# A nanobody against a Marinobacter DUF4123 protein

An arginine sits on a loop of the target, a DUF4123 domain-containing protein from Marinobacter, with acidic residues nearby. The binder is a 124-residue nanobody that meets this arginine and the surrounding strands and helices. Every structure and outcome here comes from prediction, and none has been measured.

Target sequence: MMPKLNSKTVFVIIEGHPKRPILPVLYDLESQPHWRYLFADTEWGPYQSESPLLIQTDAGSPFLQRVMDDMQSPNGWLGLILESTEDFDTVLSWAQQRLTVALAPPRTGLLRYYDPLIWHALCTAGGRIGETIQHGHYWLDDGDAGCWHTSAKPEPVAEPATSGLSPEQYQALASLASRTNSGQVTS

Starting nanobody: QVQLQESGGGLVQAGGSLRLSCTVSGRTSGEFQFGWFRQAAGKGREFVAAMLSRDDRTYHTDSVKGRFTISKDSAKNTMYLQMNSLKPEDTAVYYCAHDESPLVFFKAGDFDNWGQGTQVTVSS

The two are predicted to dock like this:
């Protein structure tokens, strides 16, 4: 049902939605909230109002329980629960460095790797073994009940030093859009 | 090849509203995004808003957030920009743009396909 967490401290990356704001919930449930806008101090800073948050919390906290419940809900928050032995600033740097992906020069774009569908595609198609994140947990609804998935030592961007995706990762992401566009959608 | 056609521009008094439309024709494959850009006289094309093909995620530049809303009607192959509380500084040619990529882009140089543009003029 819920992912097994081996760490006392966890890091959450979650993308806000205007109708489901994250910060009011965080400040209601945590006495000393510890978070940053993921886009802050990056080239994506001008779009900070749309930024996901990186949040540090305890594995047993009421806030983490709320995050897990919301992620399993229809139209809930999208994001990742990360386990790492590194401190907040190291995890933040890791998370920020993977926001930008280069295509053919001079084109660069925002990679929303914190979306569970995108994360799953990156990790299964061509992800690498990394050192910073020990486990990445995410919820996918892939049938009647959905389930939690876990990536062990994930490196979702195949070539982080050059902000590069592998050809397999690019194809996997392109295939997601096709399946989404062919689904039954109401306006 | 994707073709884009804007409509709905015009003259409006400050505080008024307009809805821009962008009709999309041609075949798209894979993940893509739609964007609205604007170009005031003597300036470069500025990002206004974008919408992803895969979900309802949208992005708006800070100066229009809360006033402008991007949306789509997949049945009509049409994207919209609802512009409310218009100000004289919103005066520009508005362009619809499209790019087939799994990434989110915010710069004009990152989009492959463009419409012809529609003039929006906001009088004081």

Numbering is sequential along each chain, not by an antibody scheme. Residues belong to the nanobody unless assigned to the target. Each variant is built on, and compared with, the incumbent, the best design so far.

## Around target R112

Q: R54 in CDR2 forms a salt bridge with target D115 and rests against target T180, but lies near the like charge of target R112. What does R54D do?

A: It is predicted to weaken binding. D54 only grazes target T180, and neighbouring D55 loses its bridge to target R112. An acid facing target D115 probably costs more than removing the repulsion between arginines saves.

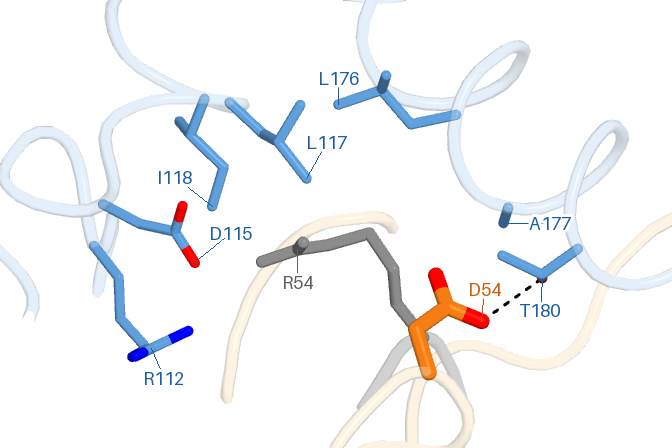
R54D near target R112, D115 and T180, with the old side chain gray, the new one orange and target residues blue. These views use one predicted model apiece and draw its polar contacts as dashes; only those that persist from model to model count as bonds in the text.

Q: V104 in CDR3 makes a backbone hydrogen bond with target L110 and lies against target L110 and R112. How does V104M fare?

A: It is a far poorer predicted binder. The backbone bond survives, but M104, L52 and D55 all lose their contacts with target R112. Compact, strand-favouring valine may fit where the longer methionine disturbs its neighbours.

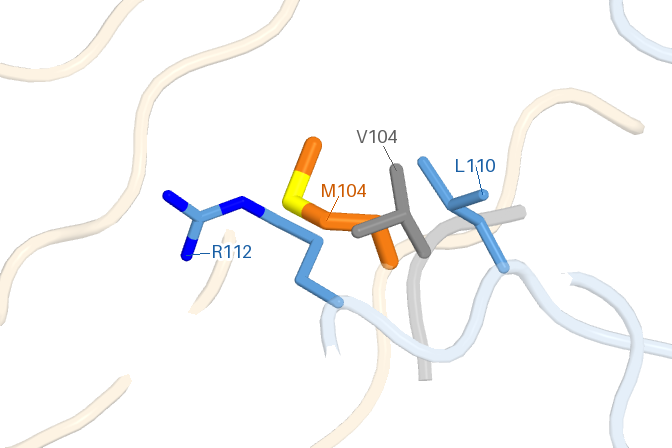
V104M beside target L110 and R112.

## The helical face and the aromatic edge

Q: E31 in CDR1 touches target A177, while S53 in CDR2 just brushes target T180 and N181. What follows from E31F/S53L?

A: The pair is predicted to stabilize the complex and becomes the incumbent. F31 settles against target L176, and L53 finds no lasting partner. A ring plausibly suits this nonpolar helix surface better than a charge, though the two mutations are not tested separately.

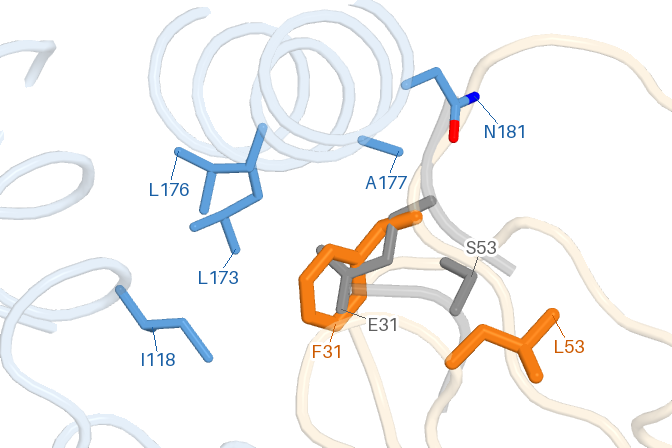
E31F/S53L with target I118, L173, L176, A177 and N181.

Q: T28 in CDR1 has no regular partner, and Y59 in CDR2 lies against target Y47 and E50. Does T28N/Y59F matter?

A: Predicted binding is essentially unchanged, so the incumbent stays. N28 skims target N181, while F59 keeps both contacts and also meets target L110. The tyrosine hydroxyl appears dispensable.

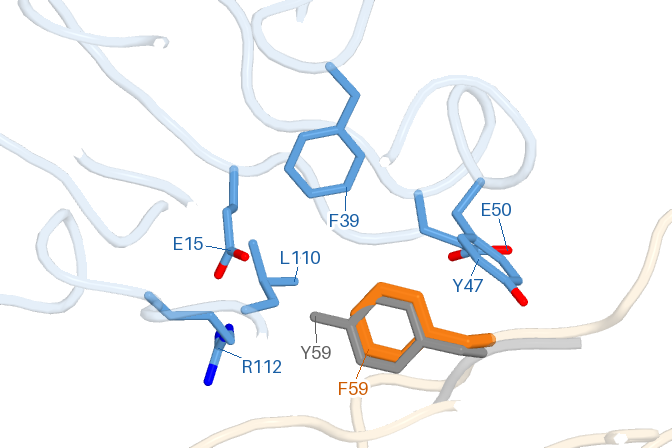
Y59F among target Y47, E50, L110 and R112.

## The CDR3 contact with the strands

Q: The nanobody's L103 nestles among target V101, L103, G109, L110 and L111. What is the effect of L103T?

A: The predicted effect is negative. T103 keeps most of these neighbours but no longer reaches target L111. A shorter, more polar side chain probably fills this greasy hollow less well.

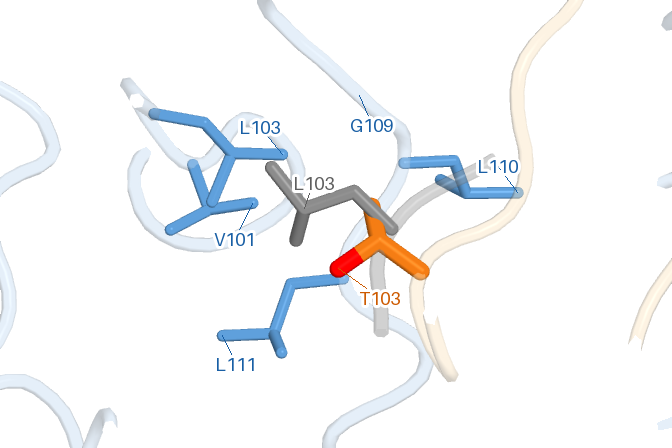
L103T against target V101, L103, G109, L110 and L111.

Q: Y59 contacts target Y47 and E50, and F106 in CDR3 contacts target W44, Y47 and L110. What happens with Y59D/F106G?

A: This variant is predicted to destabilize the complex severely. It cannot be placed reliably on the target, so its contacts are unknown. Removing both rings from around target Y47 could explain this, as could putting an acid near target E50.

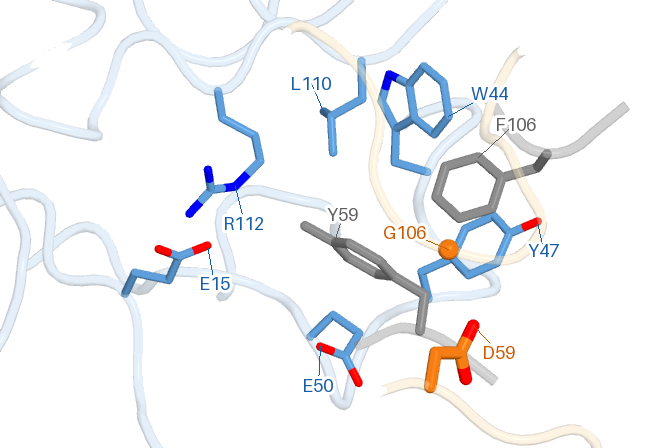
Y59D/F106G with target W44, Y47, E50 and L110.

## The helix end and the charged patch

Q: S29 in CDR1 lightly touches target S178, and E100 in CDR3 has no consistent contact. What does S29F/E100N bring?

A: It is a better predicted binder and takes over as incumbent. F29 rests on target S178, N100 grazes target A177, and D110 gains a salt bridge to target R107. More coverage of the helix end may help, as may shedding an unpaired charge, but the credit cannot be divided.

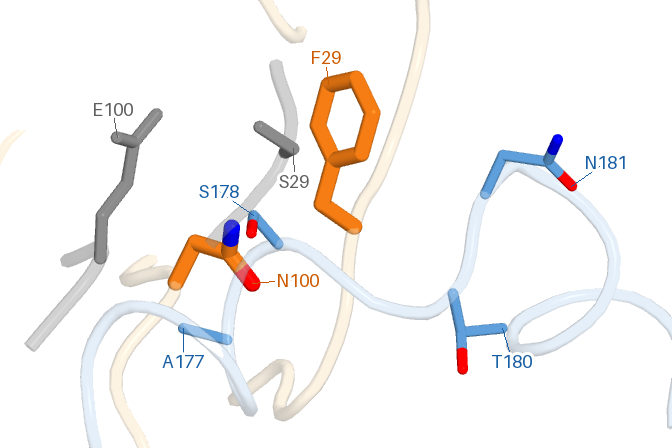
S29F/E100N near target A177, S178, T180 and N181.

Q: D55 bridges to target R112 and touches target L78, though it sits near the acidic target E15 and D115. Y59 lies against target Y47, E50 and L110. How does D55L/Y59R compare?

A: It is predicted to weaken binding greatly. The nanobody shifts, leaving L55 with only target L78 and R59 with only target E50, and framework F47 parts from target Y47. Losing the bridge, the ring or both is the likely cause.

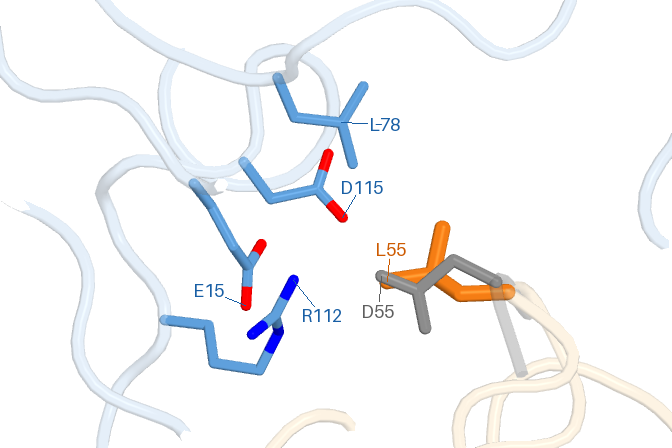
D55L among target E15, L78, R112 and D115.

Q: F31 now covers target L117, I118 and L176, while N100 brushes target A177. What comes of F31E/N100D?

A: The result is a poorer predicted binder. E31 leaves the nonpolar cluster for target A177 and a backbone hydrogen bond to target T180, while D100 remains marginal. This fits a preference for a hydrophobic residue at 31, although the second acid may contribute.

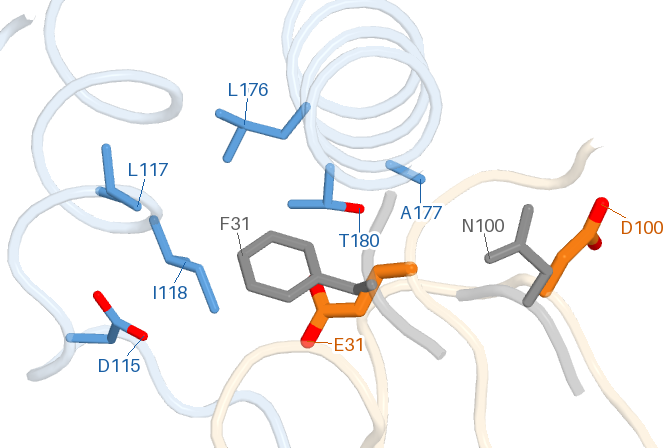
F31E/N100D with target L117, I118, L176, A177 and T180.

Q: P102 in CDR3 sits against target L173 and A177. What does P102V do?

A: It is predicted to strengthen binding and is carried forward. V102 contacts target I118, L173 and L176, joining F31 on the nonpolar face. The gain may come from that packing or from freeing the backbone of proline's constraint.

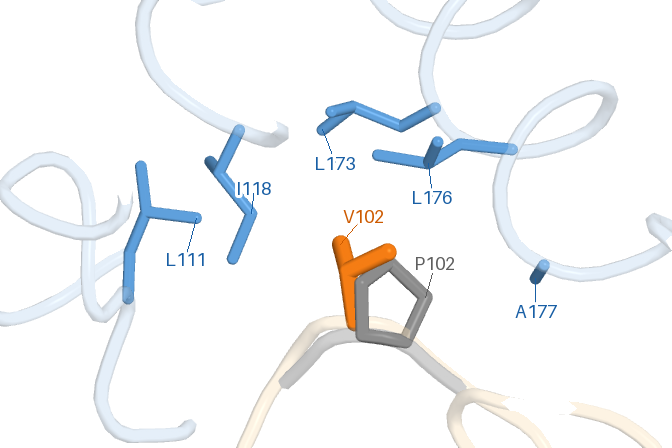
P102V facing target I118, L173, L176 and A177.

## The salt bridges

Q: Y59 leans on target Y47 and E50, and D99 in CDR3 pairs with target R107. What about Y59R/D99Y?

A: The predicted effect is strongly negative. R59 bridges to target E15 and E50, but it leaves target Y47 and approaches target R112, which loses its bridge to D55. Y99 has no stable contact. The new ion pairs apparently fail to repay what is lost.

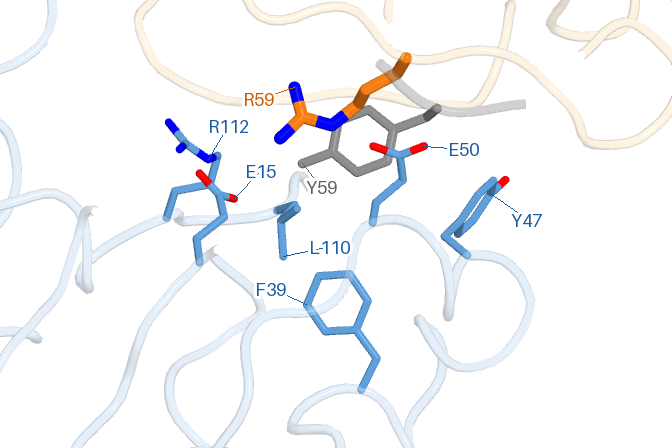
Y59R among target E15, Y47, E50 and R112.

Q: F29 lies on target S178 and R179, while R54 bridges to target D115 and touches target L117. How does F29W/R54I fare?

A: Predicted binding is much weaker. W29 merely skims target T180 and N181, and I54 makes no sustained contact. Losing the bridge to target D115 probably hurts, as with R54D, and tryptophan may be too bulky for the helix end.

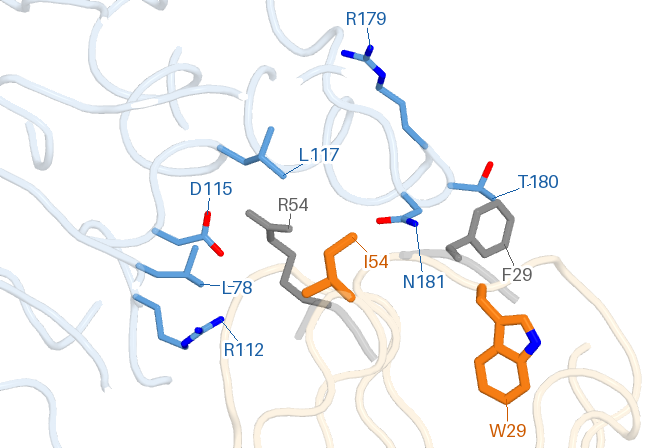
F29W/R54I with target D115, L117, R179, T180 and N181.

Q: D99 still forms its salt bridge with target R107. What does D99L do alone?

A: The predicted effect is neutral, and the incumbent is kept. L99 has no regular partner, but D110 now bridges to target R107 and may compensate. This tolerance casts suspicion on Y59R in the earlier pair, though tyrosine at 99 need not behave like leucine.

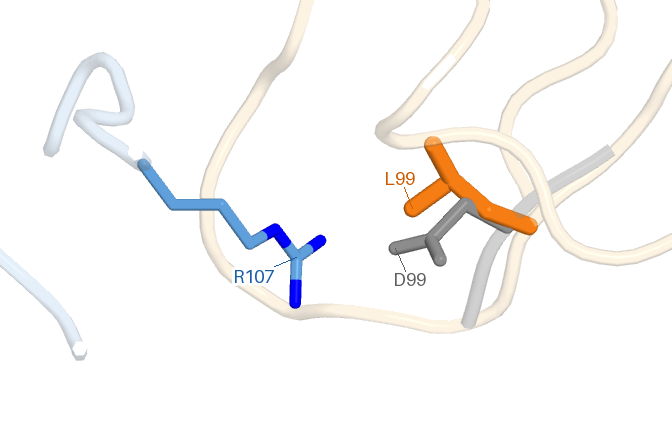
D99L near target R107.

Q: R57 in CDR2 bridges to target E15 and E50 and hydrogen-bonds to the backbone of target G16, close to target R112. V102 touches target I118, L173 and L176. What follows from R57Y/V102L?

A: The pair is predicted to destabilize the complex. Y57 still touches both glutamates and bonds to the backbone of target E50, but cannot form salt bridges. L102 adds target A177, while F31 loses target L117 and I118. Lost charge pairing or crowding of F31 could be responsible.

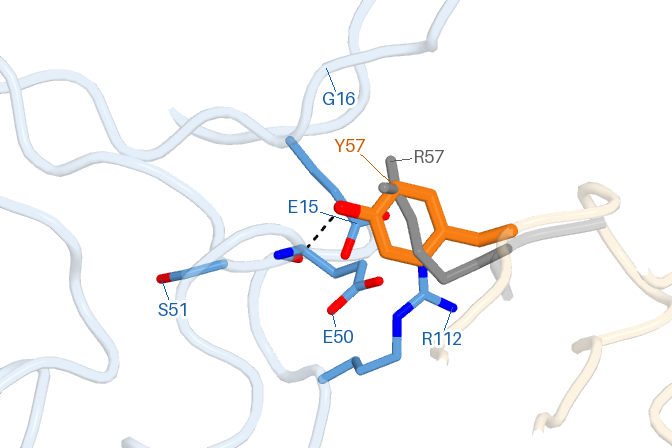
R57Y beside target E15, G16, E50 and R112.

Q: With the same starting contacts at both positions, what does R57K/V102A do?

A: Predicted binding stays about level, and the incumbent remains. K57 keeps the bridge to target E15, and framework K65 picks up one to target E50, so a positive charge may suffice at 57. A102 touches only target L173, and the contacts do not explain why that loss is tolerated.

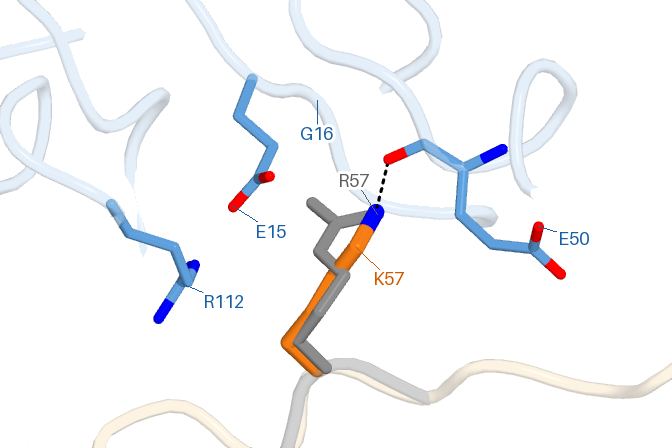
R57K beside target E15, G16, E50 and R112.

## What the target asks of a binder

The best design carries S29F/E31F/S53L/E100N/P102V. It is a far better predicted binder than the start, with a confidently modelled interface.

Final nanobody: QVQLQESGGGLVQAGGSLRLSCTVSGRTFGFFQFGWFRQAAGKGREFVAAMLLRDDRTYHTDSVKGRFTISKDSAKNTMYLQMNSLKPEDTAVYYCAHDNSVLVFFKAGDFDNWGQGTQVTVSS

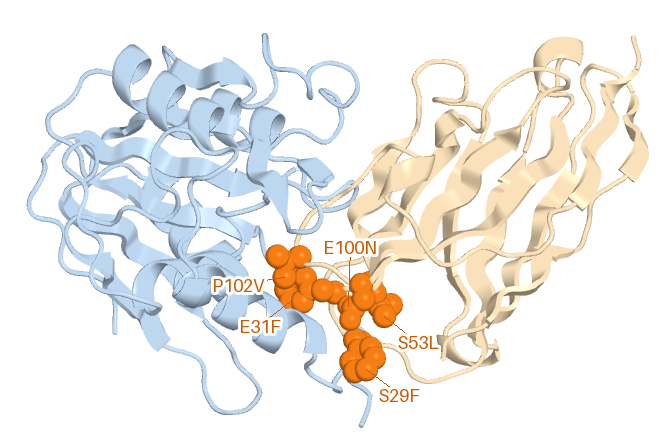
The final complex, with the target pale blue, the nanobody pale orange and side chains that differ from the start as orange spheres.

At the strands, the predictions favor leucine at 103, reaching target L111, and valine at 104, bonded by its backbone to target L110. Around target Y47, they favor keeping rings at 59 and 106, with either tyrosine or phenylalanine at 59.

The charged patch appears to want complementary partners: R54 for target D115, D55 for target R112, and a basic residue at 57 for target E15. The acid at 99 seems optional.

On the helices, the predictions favor phenylalanine at 31 and a small nonpolar residue such as valine at 102, over target I118, L173 and L176. F29 and N100 cover the helix end, although they, like F31 and L53, were introduced in pairs.

Avoid an acid at 54, threonine at 103 and methionine at 104, each unfavourable on its own in the predictions. With less certainty, avoid charge at 31 or 59, tryptophan at 29, and stripping the ring from 106.